# Fitting a minibinder to citrate lyase holo-[acyl-carrier protein] synthase

The surface this binder covers runs from the target's N-terminal helix, across several strands and loops, to helices near the other end of the chain. It mixes exposed hydrophobic side chains with many charged ones. The target is citrate lyase holo-[acyl-carrier protein] synthase from Eubacteriales, and the binder is a helical miniprotein of 67 residues.

Target sequence: MMKDILQDREERYNTILNLINRYQLPVVCGKINYPGNHKNTVEALKAFEVLRKLLSFRYTEDSVFTEVLSGADGKSLLMVVQLTSLEAKKIAIDIESNHPLGRVFDIDVYKEDGTSIGRGEVGLESRRCFLCGEDARVCMRVKNHSLEEVLDGANRLIRKYCF

Starting binder: METLEEMIERIIKRHAKKIKNPEELFEKIKEKASKMGKKEREEFLLYVALLLEDGDEDDIALVEEIV

Predicted starting complex, target first:
């Protein structure tokens, strides 16, 4: 299970590098930050469809390539965009911050050098835990919530919005 | 074929900009793994690789905490 997820993530990264090499433009990667090792649940897949449509809409004017990847790490959307990496990251942050499901979205922007833009690079705080509202790093560090609690919280959020 | 330790080193290098001390992190991972039996070591290294691979700053910080 973990080996298959790791392999899938490595294959996705290689695809991203190939796109960067081909287009010399930033790559937006949208996926669901779904807890645990089972990334293809009905809830995760429905959340991904919401994200896919949202990303397609928000980047419509600037997209030059789009591909959906599927695998053990769930589904992801890759988009090559005619934006600066900073402009693309600002859109990604806006979606994550303002959408009702934004706290389960994971939208990365890869720069032309193959590295991704971190939230710290744009002066933003760490993500917030959607269960308690505390800093996500602190919440994980003190193990404030079990995996079961985090998974139940994510599924409740997704079910509320999508069902 | 690439070992899990070699893969972790490559992944750390990939995300070095986001890691305060990439060489120290790798050495700490190796030292912690060296105190484990074969099964536990493999599971630990796989878990670490999985956390680091996407370059998520929160997951990197978690790895820094547990080593």
């Amino acid at each position: 299970m973990m080996k298959d997820i790791l392999q899938d993530r490595e294959e996705r990264y290689n695809t991203i590098l190939n796109l960067i090499n081909r287009y010399q433009l930033p790559v937006v990667c949208g996926k669901i930050n779904y807890p645990g090792n089972h990334k293809n649940t009905v809830e995760a897949l429905k959340a991904f469809e919401v994200l896919r449509k949202l990303l397609s809409f928000r980047y419509t004017e600037d997209s030059v390539f789009t591909e959906v990847l599927s695998g053990a790490d769930g589904k992801s959307l890759l988009m090559v965009v005619q934006l600066t990496s900073l402009e693309a990251k600002k859109i990604a942050i806006d979606i994550e911050s303002n959408h009702p499901l934004g706290r389960v979205f994971d939208i990365d922007v890869y720069k032309e050098d193959g590295t991704s833009i971190g939230r710290g690079e744009v002066g933003l705080e760490s993500r917030r835990c959607f269960l308690c509202g505390e800093d996500a790093r602190v919440c994980m560090r003190v193990k404030n919530h079990s995996l079961e609690e985090v998974l139940d919280g994510a599924n409740r959020l997704i079910r509320k919005y999508c069902f | 074929m690439e070992t899990l330790e070699e893969m972790i080193e490559r992944i750390i290098k990939r995300h070095a900009k986001k890691i305060k001390n990439p060489e120290e992190l790798f050495e700490k991972i190796k030292e912690k793994a060296s105190k484990m039996g074969k099964k536990e070591r493999e599971e630990f290294l796989l878990y670490v690789a999985l956390l680091l691979e996407d370059g998520d700053e929160d997951d990197i910080a978690l790895v820094e905490e547990i080593v």

Each candidate was made from the working design, the best one up to that point, and compared with it. All structures and shifts in binding described here are computational predictions, not experimental observations.

## Arg14→Leu/Glu53→Lys/Asp54→Ser

In the starting binder, Arg14 paired with the target's Glu10 and touched Tyr13. Glu53 lay against target Leu6, Arg9 and Glu10, while Asp54 formed salt bridges to Arg9, Arg12 and Lys31.

Computed binding went down sharply, and the candidate could not be placed reliably on the target. Losing those salt bridges is a plausible cause, though no single change can be blamed.

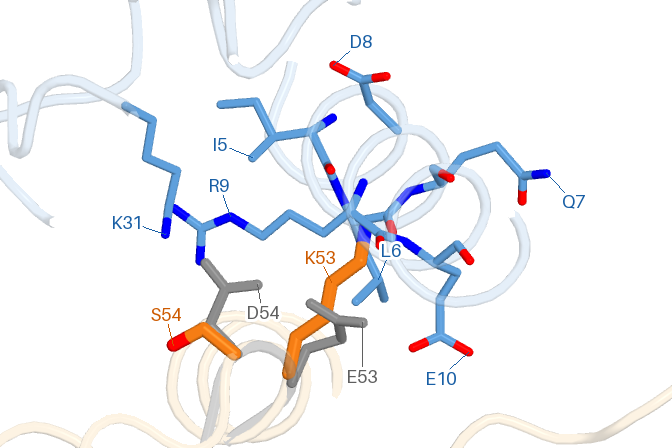
Glu53→Lys and Asp54→Ser overlaid on the earlier pose, with old side chains gray, new ones orange and target residues, including Arg9, Glu10 and Lys31, blue. Here and below, any dashes link polar atoms that lie close in one sampled model; some don't hold up in repeat predictions, and the text doesn't count them.

## Glu42→Gln

Glu42, in the binder's third helix, made a salt bridge with target Lys3. With glutamine there, predicted affinity was much lower. No dependable binding arrangement emerged. The missing charge may have mattered, but there were no contacts to confirm it.

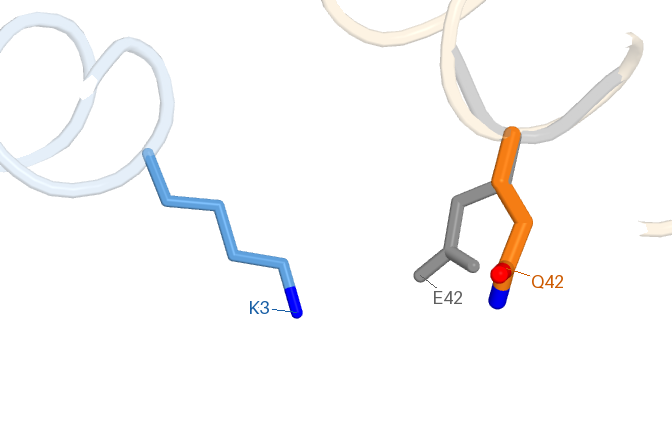
Glu42→Gln overlaid on the earlier pose beside target Lys3.

## Lys17→Ser

Lys17, in the binder's first helix, sat near another positive charge, target Lys111. The serine candidate was predicted to bind better and became the working design.

Ser17 hydrogen-bonded to target Glu121 and the backbone of Ser116. Nearby, the binder's Arg14 and His15 gained hydrogen bonds to Ser116, and His15 met target Tyr110. Relieving the repulsion probably let this helix settle against the strands.

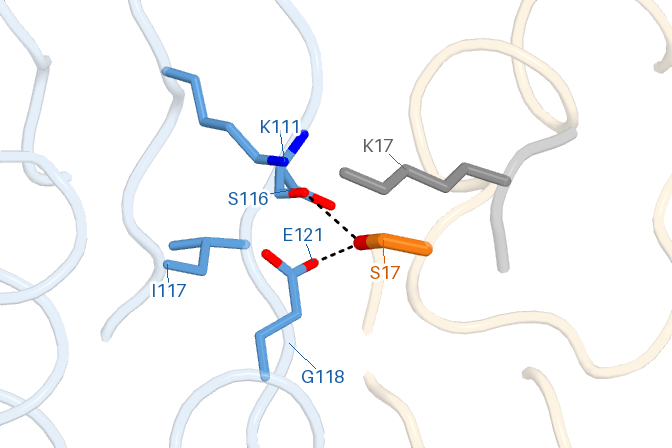
Lys17→Ser among target Lys111, Ser116 and Glu121.

## Arg14→Ser/Leu46→Phe/Glu53→Gly

Binder Arg14 now contacted the target's Glu10, Tyr13, Tyr110 and Ser116. Leu46 rested on target Met2 and Lys3, and Glu53 on Leu6, Arg9 and Glu10.

The combination was predicted to be severely damaging and gave no trustworthy pose. Lost arginine contacts, a bulky ring or a helix-loosening glycine could each have contributed.

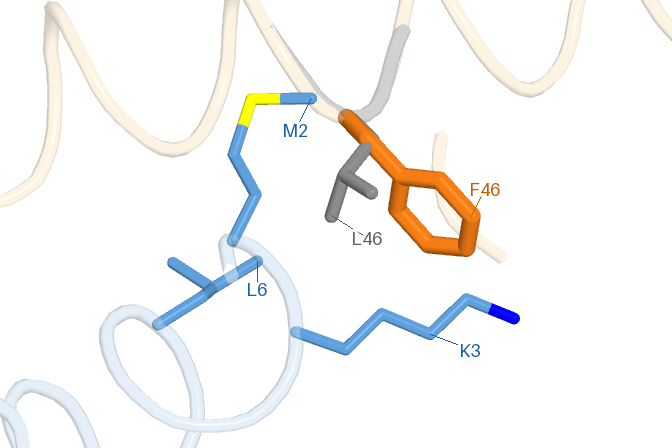
Leu46→Phe overlaid on the earlier pose near target Met2, Lys3 and Leu6.

## Glu53→Asp

Binder Glu53 touched target Leu6 and Arg9 but also pressed against the like-charged Glu10. The modelled interface improved with aspartate, and the change was kept.

Asp53 still reached Leu6 and Arg9 and no longer leaned on Glu10, although the charges remained close. The shorter side chain may have eased an unfavorable encounter, outweighing the loss of binder Asp54's salt bridge to target Arg12.

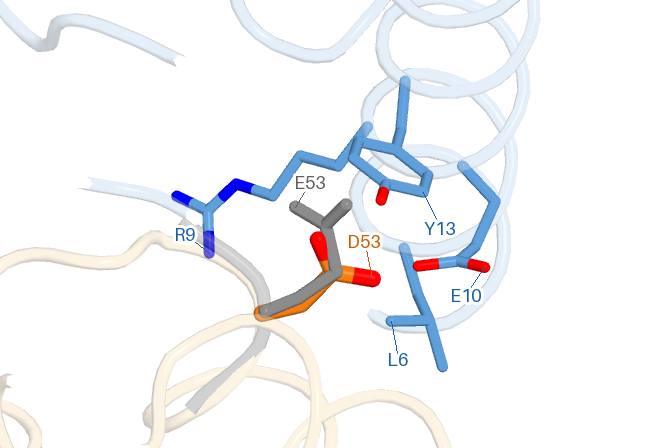
Glu53→Asp facing target Leu6, Arg9, Glu10 and Tyr13.

## Ser17→Gly/Asp53→Ala/Asp56→Asn

Binder Ser17 bonded to target Ser116 and Glu121, and Asp53 lay on Leu6 and Arg9 near Glu10. Asp56, in a binder loop, engaged target Asn33 and Arg127 but sat close to Asp106.

Predicted affinity was higher, so all three changes entered the working design. Gly17 made little contact, Ala53 rested on Arg9, and Asn56 hydrogen-bonded to Asp106. Removing two acids from beside target acids is a likely explanation, though the changes were not tested separately. Binder Asp54 regained Arg12, while Glu42 lost its bridge to Lys3, suggesting that this particular pair was dispensable.

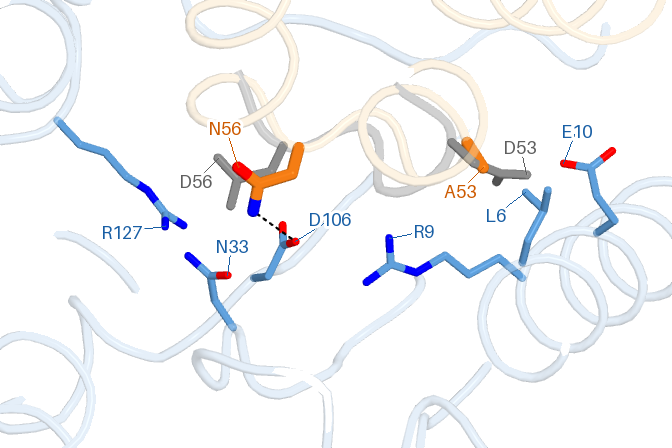
Asp53→Ala and Asp56→Asn with target Arg9, Glu10, Asn33, Asp106 and Arg127.

## His15→Tyr

The binder's His15 lay against target Tyr110 and hydrogen-bonded to Ser116. Tyrosine was predicted to be tolerated, with no clear gain, so histidine stayed. Tyr15 touched both partners and formed a hydrogen bond to Tyr110. One polar aromatic ring apparently could stand in for another.

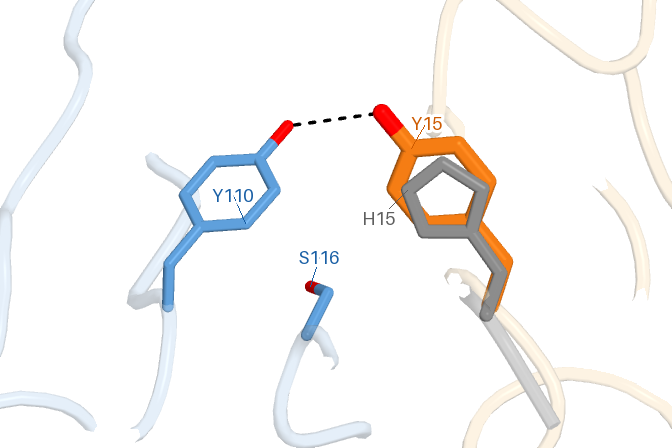
His15→Tyr beside target Tyr110 and Ser116.

## His15→Leu

The same histidine, with its contacts to target Tyr110 and Ser116, was next exchanged for leucine. Computed binding fell steeply.

The binder shifted, Leu15 met target Tyr13 instead, and binder Arg14 lost its hold on Tyr110 and Ser116. With neither a flat ring nor a polar group, leucine was probably a poor match for the strand surface.

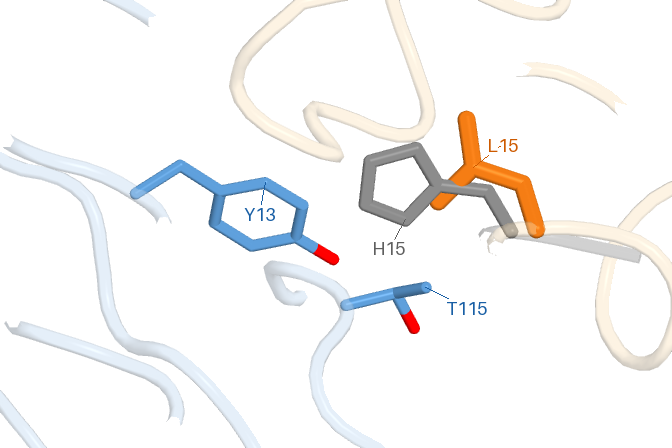
His15→Leu near target Tyr13 and Thr115, with the old binder overlaid on the new pose.

## Lys13→Tyr/Arg14→His/Lys18→Tyr

Binder Lys13 only grazed target Thr115, whereas Arg14 reached Glu10, Tyr13, Tyr110 and Ser116. Binder Lys18 paired with target Asp108 and lay along Ile117 and Gly118.

This candidate was predicted to bind far worse. It took a different pose, in which Tyr13 of the binder had no stable partner, His14 brushed target Tyr13 and Asn14, and Tyr18 rested on Thr115. Removing the positive partners of Glu10 and Asp108 may have unseated the helix.

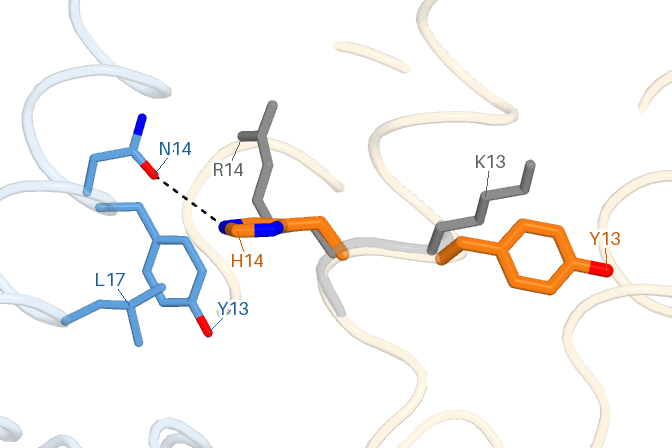
Arg14→His and Lys13→Tyr near target Tyr13, Asn14 and Leu17, with the old binder overlaid on the new pose.

## Glu57→Ile

Glu57, in the binder's fourth helix, touched target Arg119 and hydrogen-bonded to its backbone. With isoleucine, the modelled interface deteriorated greatly.

The binder moved, Ile57 made a backbone hydrogen bond with target Ser116, and Arg14 parted from target Glu10, Tyr110 and Ser116. A hydrocarbon side chain cannot replace glutamate's hydrogen bond, which may have kept the binder in register.

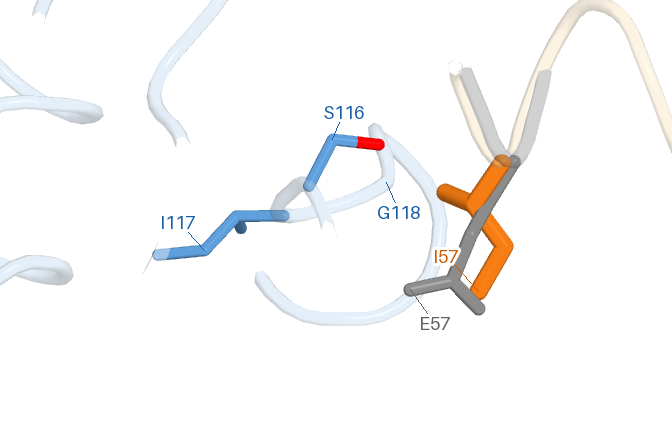
Glu57→Ile by target Ser116, Ile117 and Gly118, with the old binder overlaid on the new pose.

## Ile11→Leu/Tyr47→Phe/Asp58→Asn

Binder Ile11 contacted target Glu10. Tyr47 only skimmed target Met2, as Asp58 did Asn33, Arg127, Ala136 and Met140.

Predicted affinity was essentially unchanged, and the candidate was set aside. Leu11 grazed Glu10, Phe47 had no lasting contact, and Asn58 settled against Arg127. These conservative swaps probably mattered little because the positions were lightly engaged.

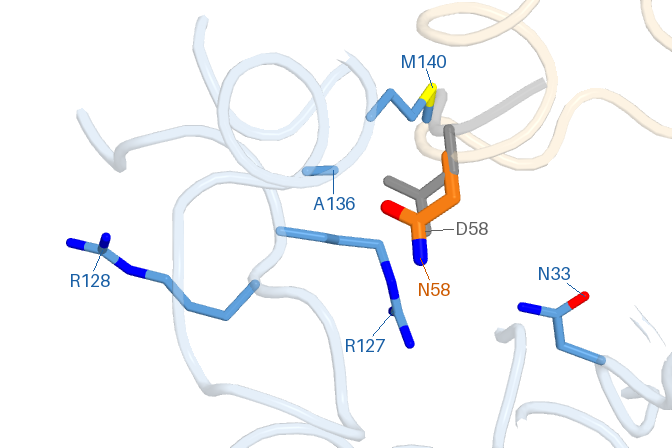
Asp58→Asn among target Asn33, Arg127, Ala136 and Met140.

## Leu46→Met/Leu50→Val/Ala61→Gln

Binder Leu46 covered target Met2 and Lys3, Leu50 nestled among Met2, Ile5, Leu6 and Arg9, and Ala61 touched Arg137. Computed binding went down by a wide margin.

Met46 added a contact with Leu6 and Gln61 a hydrogen bond to Arg137, but Val50 no longer reached Ile5. The pose also shifted, pulling binder Arg14 and His15 off target Tyr110. The altered side-chain sizes may together have spoiled the overall fit.

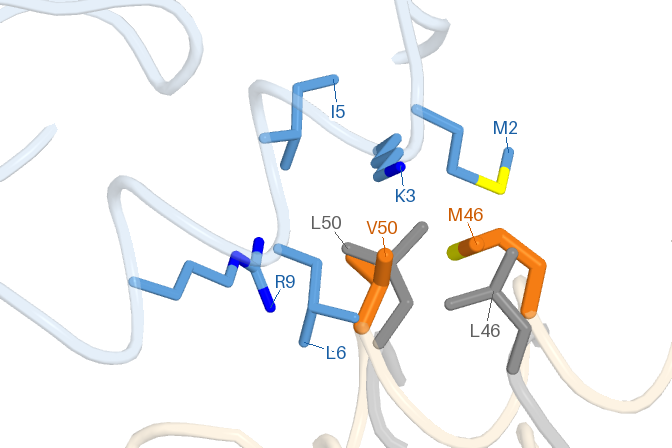
Leu50→Val and Leu46→Met against target Met2, Lys3, Ile5, Leu6 and Arg9.

## Asn56→Ser

The binder's Asn56 hydrogen-bonded to target Asp106. Computed binding held about level with serine, and asparagine was retained. Ser56 scarcely reached Asp106, which suggests that the hydrogen bond contributed little and that a neutral polar residue was enough.

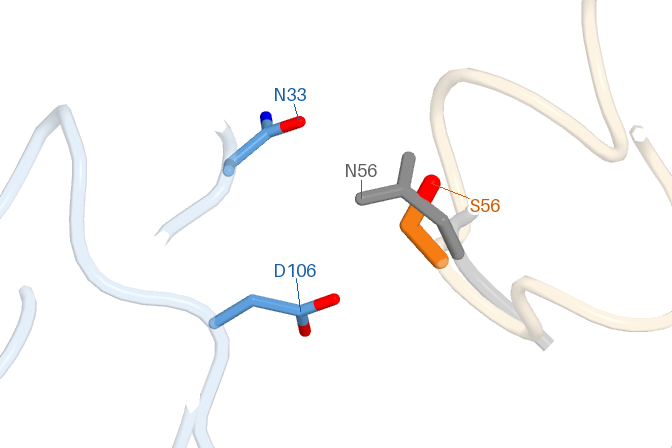
Asn56→Ser near target Asn33 and Asp106.

## Gly17→Pro

Binder Gly17 had only fleeting contact with target Gly118 and Glu121. The proline candidate was predicted to bind worse, even though Pro17 pressed against target Thr115 and Ser116. Proline lacks a backbone amide hydrogen and may have strained the helix.

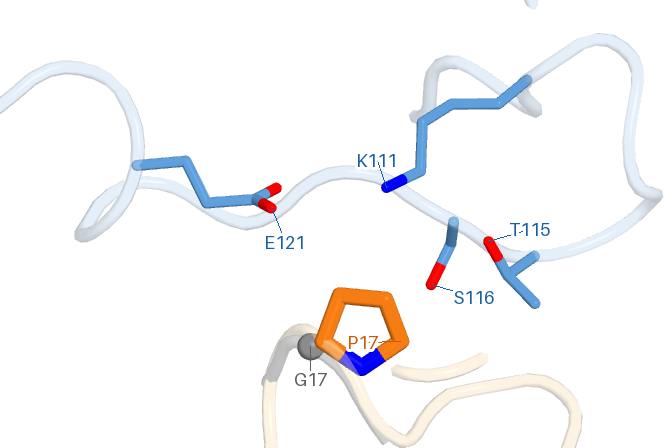
Gly17→Pro with target Lys111, Thr115, Ser116 and Glu121.

## Gly17→Ser/Leu46→Asp/Leu50→Ser

While binder Gly17 hardly engaged the target, Leu46 and Leu50 together covered its Met2, Lys3, Ile5, Leu6 and Arg9. Predicted affinity was lower after these replacements.

Ser17 hydrogen-bonded to target Ser116, Gly118 and Glu121. Asp46 kept only Lys3, and Ser50 bonded to the Met2 backbone but gave up Ile5 and Leu6. Since serine had already served at position 17, the lost hydrophobic packing is the likelier cause.

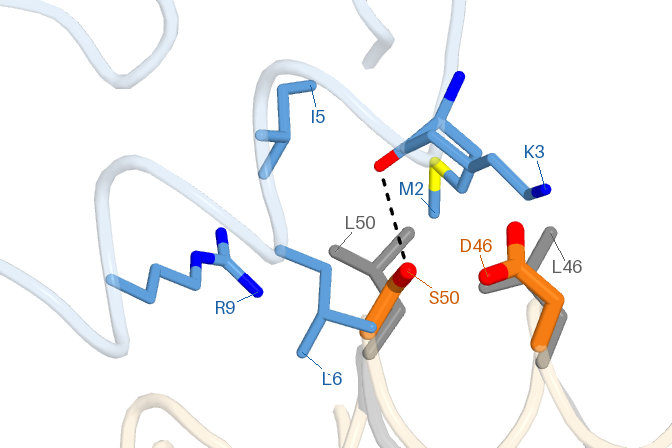
Leu50→Ser and Leu46→Asp facing target Met2, Lys3, Ile5, Leu6 and Arg9.

## Arg14→Ile

Binder Arg14 paired with target Glu10, touched Tyr13 and Tyr110, and shared a backbone hydrogen bond with Ser116. Isoleucine was predicted to be roughly neutral and was not adopted.

Ile14 kept the Tyr13 contact and the backbone bond. The salt bridge therefore seemed optional here, a caution against blaming position 14 alone for the earlier combinations.

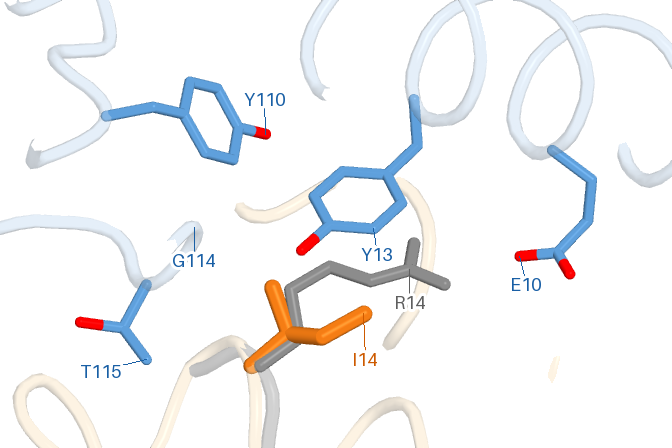
Arg14→Ile among target Glu10, Tyr13 and Tyr110.

## His15→Arg

Arginine replaced the binder histidine that met target Tyr110 and Ser116. The modelled interface deteriorated severely.

Yet Arg15 hydrogen-bonded to both residues and added a salt bridge to target Asp108. Binder Asp54 lost some contacts, but it also did so in tolerated candidates, so the contacts do not explain this result. Alongside tyrosine and leucine, it hints that ring shape matters here.

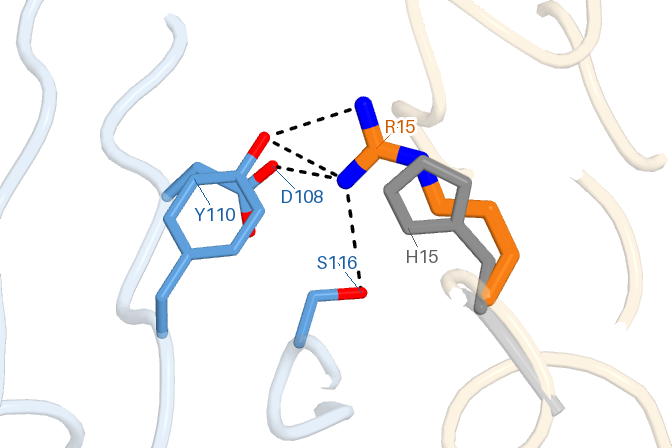
His15→Arg with target Asp108, Tyr110 and Ser116.

## Ala53→Asn

Binder Ala53 rested on target Arg9. With asparagine, predicted affinity was far lower.

Asn53 touched target Leu6 and Arg9 and hydrogen-bonded to Glu10, while binder Ile11 lost its contact with Glu10. Confining a polar amide may have been costly, but these small differences do not readily account for so large a drop.

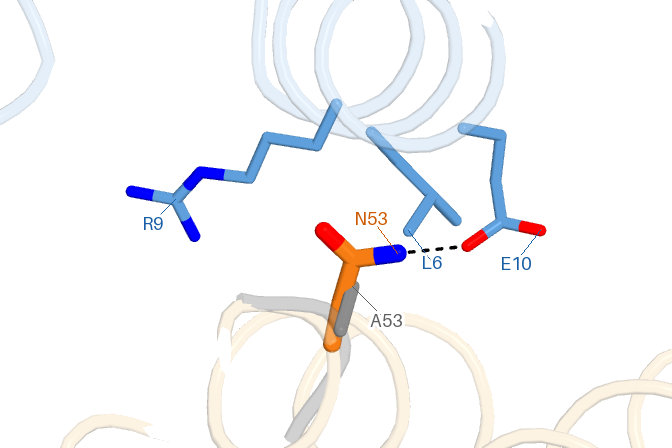
Ala53→Asn beside target Leu6, Arg9 and Glu10.

## Lys17→Gly/Glu53→Ala/Asp56→Asn in the whole complex

The best design overall carried these three changes and was predicted to bind far better than the start, with a confidently modelled interface.

Final binder: METLEEMIERIIKRHAGKIKNPEELFEKIKEKASKMGKKEREEFLLYVALLLADGNEDDIALVEEIV

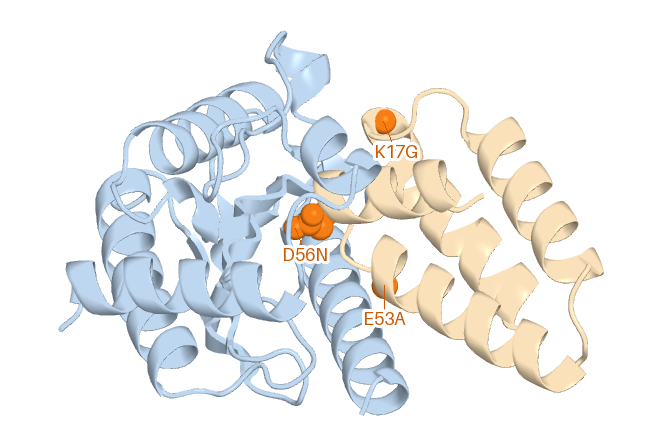
The final complex, with the target pale blue, the binder pale orange and side chains that differ from the start as orange spheres.

## What this target wants from a binder

The predictions favor hydrophobic cover for the target's Met2, Ile5 and Leu6, supplied by binder Leu46 and Leu50 with help from Met7 and Ala49. Against target Tyr110 and Ser116, they favor a polar aromatic ring at binder position 15, either histidine or tyrosine. Position 14 can be arginine or isoleucine, both of which reach target Tyr13.

They also favor keeping binder Glu57, which holds the backbone of target Arg119, and Glu42, whose role is unclear. Binder Asp54 pairs with target Arg9, Arg12 and Lys31, and Lys18 with Asp108, although these two, like the leucines, were changed only in combinations.

Elsewhere, modest neutral residues suit the modelled binder: glycine or serine at 17, alanine at 53, and asparagine or serine at 56. These avoid placing like charges beside target Lys111, Glu10 and Asp106. The predictions argue against leucine or arginine at 15, proline at 17, asparagine at 53 and isoleucine at 57, even where such residues offer new contacts.